# Antibody Fv Replacements Against PaaJ

The target was PaaJ, a subunit of phenylacetate-CoA oxygenase from Actinomycetes.

Target sequence: MVNALYDVVAAVKDPELPVITIAELGVLRGVSTQDGHVTVTITPTYSGCPAMDAIKSDIERALAKVGHTDVEVVTKLSPAWSTDMISESGRAALAKSGIAPPSAHDPACPQCASSKVMQISRYASTPCQSLWKCHGCAEPFNAVKTI

Starting antibody Fv, heavy then light variable domain, each numbered sequentially: VH: EVQLQESGPSLVKPSQTLSLTCSVTGDSITHTEWSWIRKFPGNKLEYMGYIAINGGTYYHPSLKSRISITRDTSKNQHYLQLSSVTTEDTATYYCANNNLDYWGEGTLVTVSA VL: DIVLTQSPATLSVTPGDSVSLSCRASQSVDNYLHWYQQKSHESPRLLIKYASRSASGIPSRFSGSGSGTDFTLSINSVETEDFGMYFCQQDAVDPFTFGGGTKLEIK

Co-folded model of the target and the binder:
């Protein structure tokens, strides 16, 4: 069923932020089927992002596990992905796991909600994240970078 | 298989709002993005805009002040409204999926006094 | 806006001929160039996606080539059902645009 295929693909996790699905991240643009051929449309988050190949492989694997091997994963460039495409449930999942969601301004601390934060490093454990310190609760935290 | 069908009035008077419905069967409209395209007399095609999975919309800049694309997920339908029409809006209107690989049959809308 | 210029505007051929249709973009669209066929009183039909990939169910006599700004749709041994309009379309840059079309007609 096409509804079942959508749910399978929508549950694929981002390899760099495994607490969030590609649907929640706004990377998934659609799943369609014609004559048994499945087309999955995704959008890159950053120019030259290596995670897209991993996402394509994970989508293909997930569909193969439910018996679908005639799968094409295509990339749509426009409109360009932005942090506005992250769903409310995605933002909540990031925050619950201690990762500040992306913001146009400095992030709020995911532990205590303080806005008194300072960037320690532009790069944290992954290139998609930066490292911050909360002056409210004195704890470090990661934040998803904005574009 | 997914099928799309446009419906609405075939004649609209100038200055009125053109309103069209795209009825989708065979899949949920929340699983992909849905586009509107029109074909003018003389075989000129124009991409009008789309509605995304999250309900967000994109509109061609030349239409942005007059166009609205909406949906009703309970009816599995999406809609085109184009306000303040003129005779230059006379065209065949199509709905299609995000990759434009399946289209409705199209509906001719004539704008005439 | 990216302008897609198709040439020739009209191409008159005999069934069995092989033909090439041109689409030129005013700036690079990488491989985000797609080809459609539209016969009288029908909706557009996707033939070639991403410059060179055949859409599902399309006869092998249709092929596409090119990247960047210059693209070609080739039809080897035109059949009578192939007559109609052919459009290129880009979705690399907003707003998405179509070419002006090439009419393929019987000689």
């Amino acid at each position: 069923m096409v509804n079942a295929l959508y749910d399978v693909v929508a549950a694929v996790k981002d390899p760099e932020l495994p607490v969030i699905t590609i649907a929640e991240l706004g990377v998934l643009r659609g799943v369609s089927t014609q004559d048994g051929h499945v087309t999955v449309t995704i959008t890159p988050t950053y120019s030259g992002c290596p995670a897209m190949d991993a996402i394509k492989s994970d989508i293909e694997r997930a569909l193969a596990k439910v018996g679908h091997t005639d799968v094409e994963v295509v990339t749509k460039l426009s409109p360009a992905w932005s942090t506005d495409m992250i769903s409310e449930s995605g933002r909540a999942a990031l925050a619950k796991s201690g990762i500040a969601p992306p913001s146009a301004h400095d992030p709020a601390c995911p532990q205590c909600a303080s806005s008194k934060v300072m960037q320690i490093s532009r790069y944290a454990s992954t290139p998609c994240q930066s490292l911050w310190k909360c002056h409210g609760c004195a704890e470090p935290f990661n934040a998803v970078k904005t574009i | 298989e997914v099928q799309l069908q446009e419906s609405g009035p075939s004649l609209v008077k100038p200055s009125q709002t053109l309103s069209l419905t795209c009825s989708v069967t065979g899949d949920s409209i929340t699983h992909t993005e849905w586009s509107w395209i029109r074909k003018f007399p003389g075989n000129k095609l124009e991409y009008m805009g789309y509605i995304a999975i999250n309900g967000g919309t994109y509109y061609h800049p030349s239409l942005k002040s007059r166009i609205s694309i909406t949906r009703d997920t309970s009816k599995n339908q999406h809609y085109l409204q184009l306000s303040s029409v003129t005779t230059e809006d006379t065209a065949t209107y199509y709905c299609a999926n995000n990759n434009l690989d399946y289209w409705g049959e199209g509906t001719l809308v004539t704008v005439s006094a | 806006d990216i302008v897609l210029t198709q040439s020739p505007a009209t191409l008159s051929v005999t069934p069995g001929d092989s033909v090439s249709l041109s689409c030129r973009a005013s700036q690079s669209v990488d491989n985000y160039l797609h080809w459609y066929q539209q016969k009288s009183h029908e909706s557009p039909r996707l033939l070639i996606k991403y410059a060179s990939r055949s859409a599902s169910g399309i006869p092998s006599r249709f092929s596409g080539s090119g990247s960047g700004t210059d693209f070609t749709l080739s039809i080897n041994s035109v059949e009578t059902e192939d007559f109609g309009m052919y459009f290129c379309q880009q979705d690399a840059v907003d707003p998405f645009t179509f070419g002006g079309g090439t009419k393929l007609e019987i000689k």

Structures and outcomes alike were computed, not measured: each binding label derives from how favorable the interface looked in a predicted structure, and whether any candidate really binds is unknown.

## 1. Heavy N99Y + light D91Q

This candidate paired heavy N99Y in CDR-H3 with light D91Q in CDR-L3. It was expected to be a far weaker binder than the starting design, which was kept. Heavy Asn99 had hydrogen-bonded to target Thr41, while light Asp91 only grazed target Ser78. The new complex was not placed reliably, so its contacts could not be read. Tyrosine is much bulkier than asparagine and may not have fitted beside Thr41, though the light-chain replacement could also have contributed.

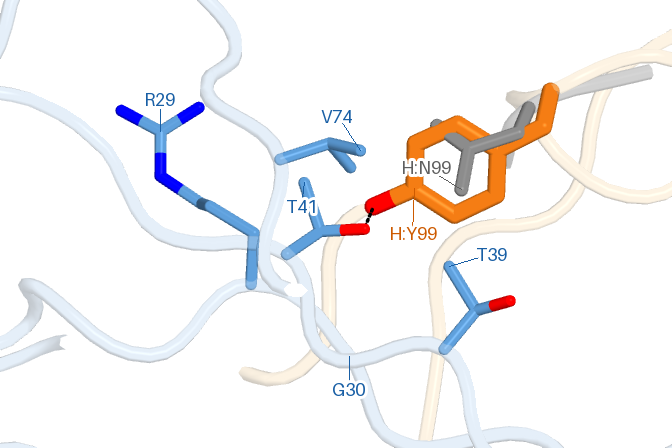
Heavy N99Y, with the old side chain in gray, the new one in orange and target residues Arg29, Gly30, Thr39, Thr41 and Val74 in blue. Only one of the repeated predictions is pictured each time, with dashes for its possible hydrogen bonds; the description keeps to bonds found in a majority of the models.

## 2. Heavy T32V + light Y50M

Heavy T32V in CDR-H1 was combined with light Y50M in CDR-L2. The pair was predicted to bind far more weakly than the starting design, so neither replacement was kept. Heavy Thr32 had made only slight contact with target Arg29, Gly30 and Val31, whereas light Tyr50 had rested on target Val74. No dependable arrangement emerged for the variant. Losing the aromatic ring over Val74 may have mattered, but the two effects cannot be separated.

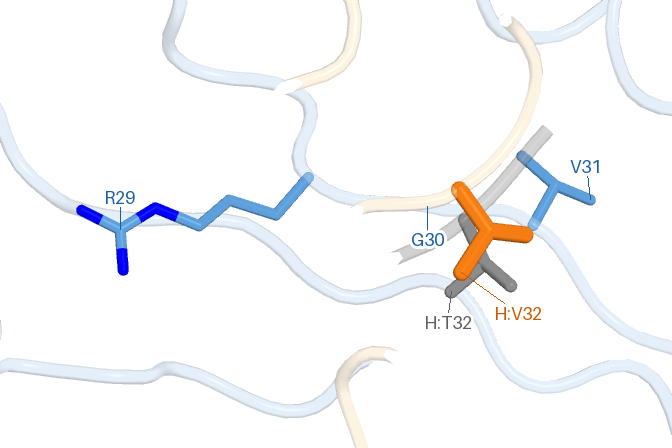
Heavy T32V beside target residues Arg29, Gly30 and Val31.

## 3. Heavy N98L + light A92L

Here heavy N98L in CDR-H3 joined light A92L in CDR-L3. The candidate was expected to be a stronger binder than the starting design, and both leucines were carried forward. The backbone of heavy Asn98 had hydrogen-bonded to target Lys76; Leu98 instead lay against target Arg29 and Lys76. Light Ala92 had merely brushed target Leu77 and Ser78, while Leu92 settled firmly on Leu77. Elsewhere, heavy Tyr102 gained a hydrogen bond to the backbone of target Thr33, and heavy His31 lost one to target Asn3. The added nonpolar surface probably helped, without showing which leucine contributed more.

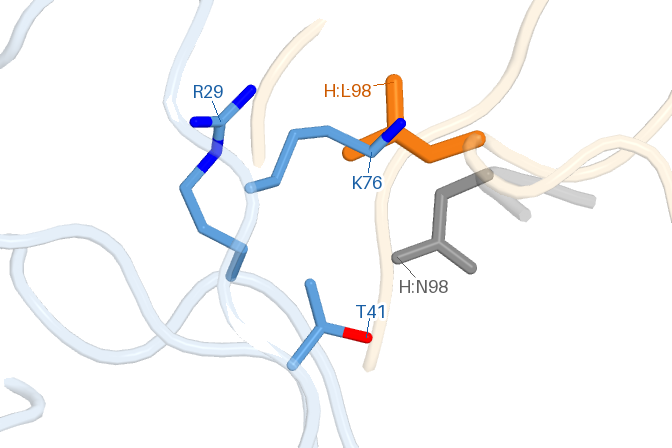
Heavy N98L beside target residues Arg29, Thr41 and Lys76.

## 4. Light Y32W + light V93A

Two light-chain replacements were tried together: Y32W in CDR-L1 and V93A in CDR-L3. The result was a far weaker predicted binder than the best design so far, which stood unchanged. Light Tyr32 had hydrogen-bonded to the backbone of target Thr75 and packed against target Leu77; light Val93 had scarcely met target Ser78. The variant's pose was too uncertain to show what replaced these contacts. Tryptophan is larger and lacks tyrosine's hydroxyl, so it may have suited this site poorly.

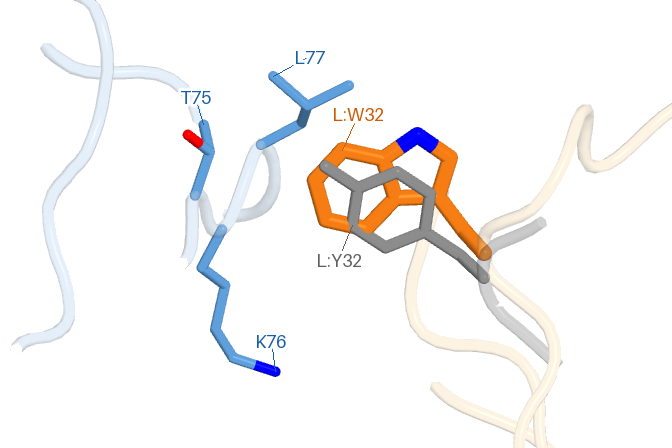
Light Y32W beside target residues Thr75, Lys76 and Leu77.

## 5. Heavy N54T + heavy N99P

The heavy chain received N54T in CDR-H2 and N99P in CDR-H3. Computed binding was far weaker than for the best design so far, and both replacements were dropped. Heavy Asn54 had lightly touched target Asp84 and Met85; Thr54 touched only Met85. The larger change was at position 99, where asparagine's hydrogen bond to target Thr41 gave way to slight contact between proline and target Ser32. Proline has no polar side chain with which to restore that bond, a likely part of the loss.

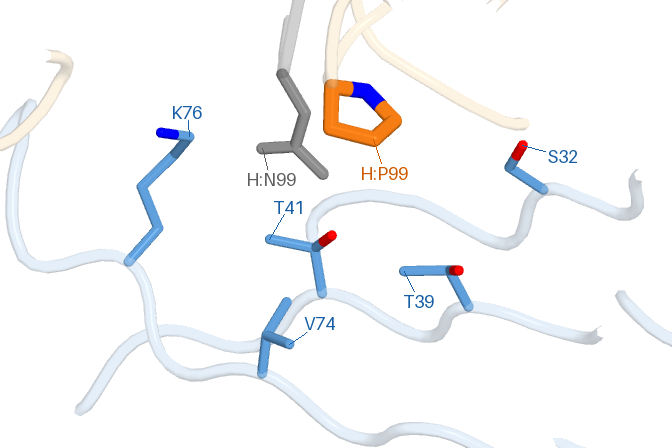
Heavy N99P beside target residues Ser32, Thr39, Thr41, Val74 and Lys76.

## 6. Heavy N99D + light L92F

This candidate carried heavy N99D and light L92F, both in third CDR loops. It was expected to be a weaker binder than the best design so far and was not kept. Heavy Asp99 preserved the hydrogen bond to target Thr41, and light Phe92 still packed on target Leu77. Heavy Asp27 even gained packing on target Val2, and heavy His31 regained its hydrogen bond to target Asn3. The listed contacts therefore do not explain the decline.

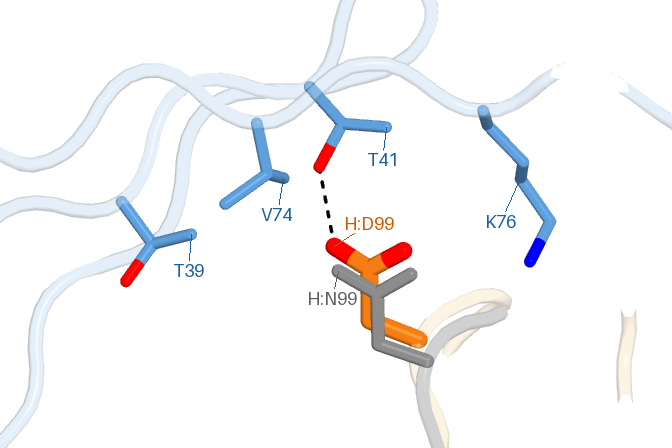
Heavy N99D beside target residues Thr39, Thr41, Val74 and Lys76.

## 7. Heavy H31S + heavy Y102W

Heavy H31S in CDR-H1 was tested with heavy Y102W in CDR-H3. Weaker binding was predicted, leaving the best design so far in place. Heavy His31 had packed on target Asn3 and Tyr6; Ser31 kept Tyr6 and the backbone pairing with target Val31 but lost Asn3. Heavy Tyr102 had hydrogen-bonded to the backbone of target Thr33 and covered target Gln34, whereas Trp102 moved to target Ser32. Serine's smaller size may explain the lost packing at position 31, but the share of each replacement is unknown.

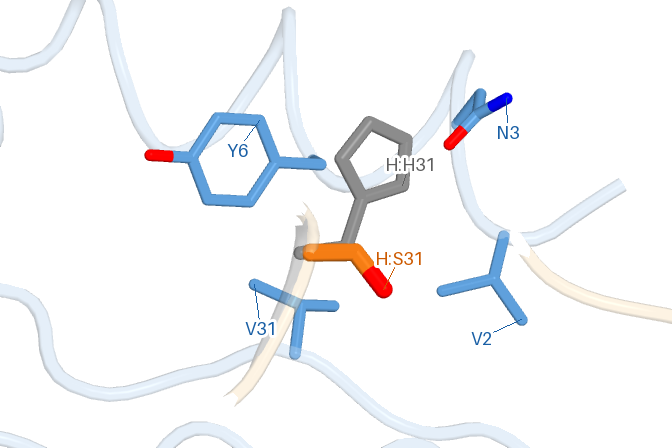
Heavy H31S beside target residues Val2, Asn3, Tyr6 and Val31.

## 8. Light Y32N + light D94S

Light Y32N in CDR-L1 accompanied light D94S in CDR-L3. The candidate was modelled as a weaker binder than the best design so far, so it was set aside. Light Asn32 held no steady contact with the target, losing both the bond to the Thr75 backbone and the packing on Leu77. Light Ser94 still hydrogen-bonded to target Ser78, through its backbone as well as its side chain. Light Leu92 also lost its hold on Leu77. The missing aromatic ring at position 32 is a plausible cause.

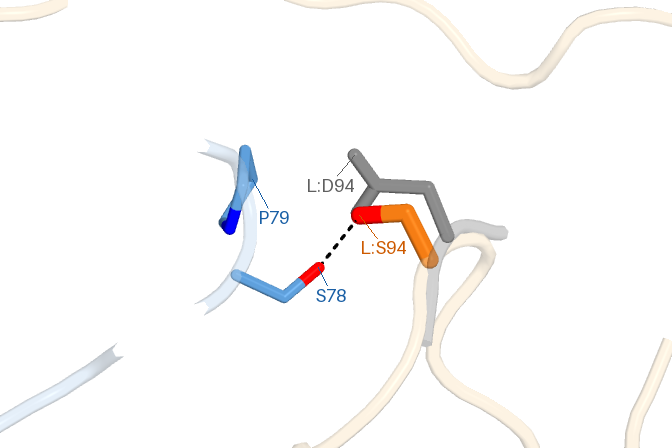
Light D94S beside target residues Ser78 and Pro79.

## 9. Heavy G26V + light K49N

Heavy G26V in CDR-H1 was joined by light K49N in the framework. This was expected to be a far weaker binder than the best design so far, and neither replacement was adopted. Heavy Gly26 had only skimmed target Met1, but light Lys49 had formed a salt bridge with target Glu72. The variant's own contacts could not be trusted. Asparagine is uncharged and cannot replace that salt bridge, which may account for part of the drop.

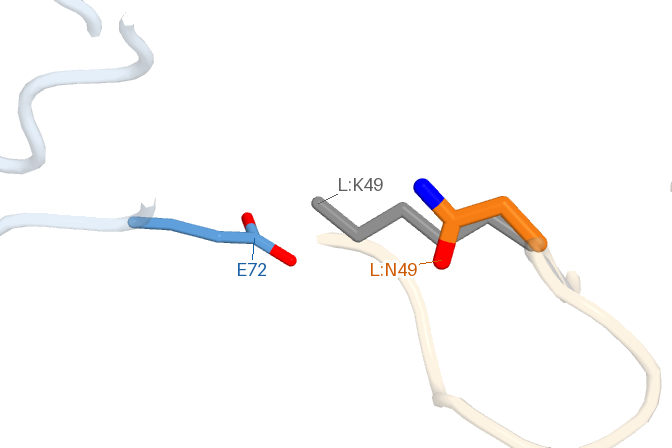
Light K49N beside target residue Glu72, with the variant laid onto the earlier design's pose.

## 10. Light Y32P + light L92W

The light chain now took Y32P in CDR-L1 and L92W in CDR-L3. Predicted binding fell far below that of the best design so far, which remained the reference. Light Pro32 lost tyrosine's contacts with target Thr75 and Leu77, while Trp92 continued to pack on Leu77. Heavy Asp27 gained packing on target Val2, and heavy His31 a hydrogen bond to target Asn3. Those gains evidently did not compensate; the loss of tyrosine's ring and hydroxyl is one likely reason.

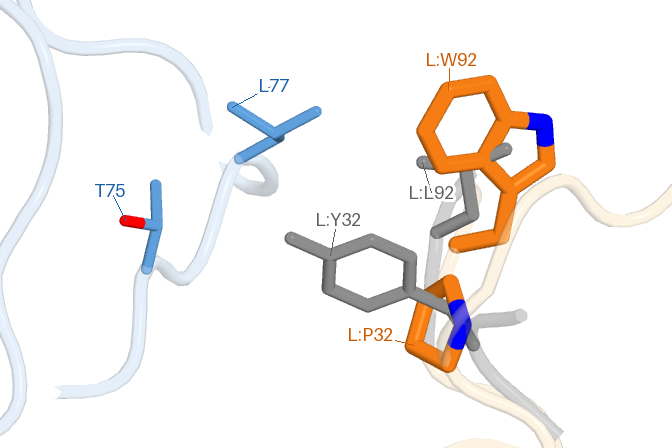
Light L92W and light Y32P beside target residues Thr75 and Leu77.

## 11. Heavy H31N + heavy L98W

Heavy H31N in CDR-H1 was paired with heavy L98W in CDR-H3. The candidate was expected to be a far weaker binder than the best design so far and went no further. Heavy His31 had packed on target Asn3 and Tyr6, and heavy Leu98 on target Arg29 and Lys76. The new arrangement was unresolved. Tryptophan is considerably larger than leucine and may have been too big for the space between the heavy chain and these residues, though H31N may share the blame.

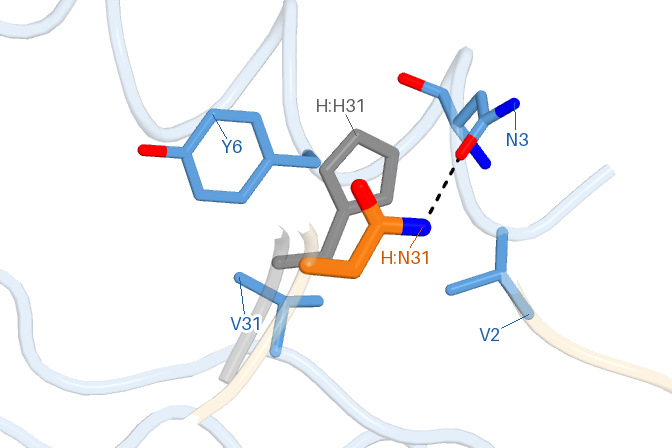
Heavy H31N beside target residues Val2, Asn3, Tyr6 and Val31.

## 12. Heavy Y50F + heavy Y58V

Two CDR-H2 tyrosines were replaced, giving heavy Y50F + Y58V. A stronger binder was predicted, and both replacements joined the best design so far. Heavy Phe50 gave up tyrosine's hydrogen bond to target Arg29 but kept its packing on target Pro79. Heavy Tyr58 had made no steady contact; Val58 lightly touched Pro79. Heavy Leu98 also gained packing on target Thr41. A less polar surface near Pro79 may have been favorable, although the pair leaves the individual contributions open.

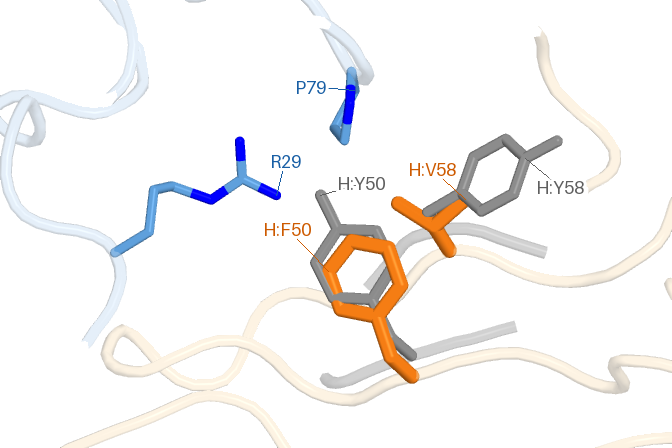
Heavy Y50F and heavy Y58V beside target residues Arg29 and Pro79.

## 13. Heavy S28V + heavy H31W

Both replacements, heavy S28V and heavy H31W, fell in CDR-H1. Together they were expected to make a far weaker binder than the best design so far, so they were discarded. Heavy Ser28 had no steady target contact, while heavy His31 packed on target Asn3 and Tyr6 and paired by backbone with target Val31. No trustworthy placement was obtained for the variant. Tryptophan's greater bulk may have been poorly accommodated at position 31.

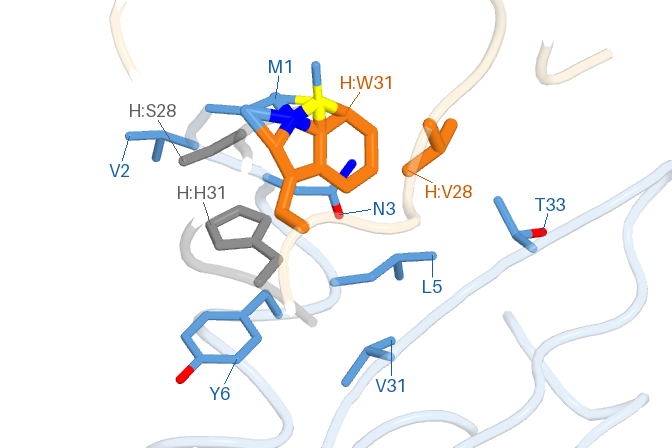
Heavy H31W and heavy S28V beside target residues Met1, Val2, Asn3, Leu5, Tyr6, Val31 and Thr33.

## 14. Heavy A52L + light F96Y

Heavy A52L in CDR-H2 was combined with light F96Y in CDR-L3. The candidate was expected to be a stronger binder than the best design so far, and both replacements were retained. Heavy Ala52 had made no steady contact; Leu52 lightly touched target Arg29, Pro79 and Met85. Light Tyr96 kept phenylalanine's packing on target Lys76 and Ser78 and added hydrogen bonds to Lys76 and the Ser78 backbone. Heavy Val58 now packed on Pro79, and light Ser56 met target Gln34 and Asp35, while light Asp94 lost its bond to Ser78. Tyrosine's added hydroxyl probably helped, but A52L was not tested separately.

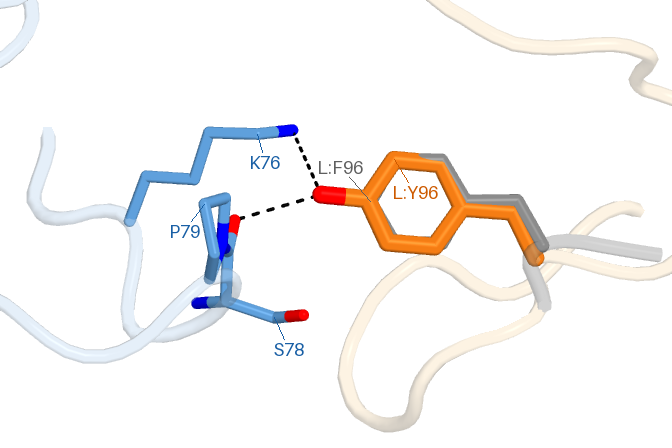
Light F96Y beside target residues Lys76, Ser78 and Pro79.

## The final design

The last candidate was the best overall, and was predicted to bind far more strongly than the starting design, with moderate confidence in its modelled interface. It carried heavy N98L, Y50F, Y58V and A52L, with light A92L and F96Y.

Final sequence: VH: EVQLQESGPSLVKPSQTLSLTCSVTGDSITHTEWSWIRKFPGNKLEYMGFILINGGTVYHPSLKSRISITRDTSKNQHYLQLSSVTTEDTATYYCANLNLDYWGEGTLVTVSA VL: DIVLTQSPATLSVTPGDSVSLSCRASQSVDNYLHWYQQKSHESPRLLIKYASRSASGIPSRFSGSGSGTDFTLSINSVETEDFGMYFCQQDLVDPYTFGGGTKLEIK

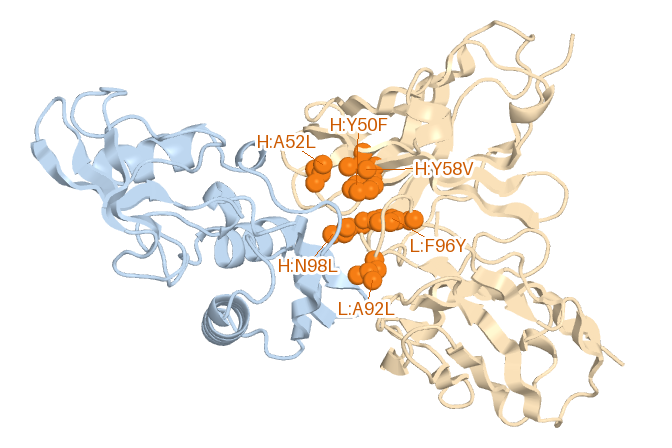
The whole final complex, with the target in pale blue, the binder in pale orange and the side chains that differ from the start as orange spheres.

## What this target wants from a binder

The predictions favored nonpolar side chains of moderate size around target Arg29, Lys76, Leu77 and Pro79. Leucine served at heavy 98 and light 92, and phenylalanine and valine at heavy 50 and 58. Larger aromatics at heavy 98 or light 92 appeared only in weaker candidates, always with another replacement, so caution is better supported than a ban.

Polar and charged partners mattered too. Keeping asparagine at heavy 99, near Thr41, was favored over tyrosine, proline or aspartate, although aspartate preserved the hydrogen bond. Histidine at heavy 31 was favored over serine, asparagine or tryptophan, consistent with a need for intermediate size. Light Tyr32 was favored over tryptophan, asparagine or proline, and light Tyr96 offered both a ring and a hydroxyl near Lys76 and Ser78. All these comparisons involved paired replacements.

Complementary charge is the remaining guide: in the final model, heavy Glu33 faced Arg29, light Lys49 and Arg53 faced Glu72, and light Asp91 faced Lys76. Only positions 49 and 91 were tested, each alongside another replacement, and removing their charge accompanied far weaker predicted binding. Preserving these pairs is therefore prudent, as is avoiding abrupt changes of size where a side chain already fits.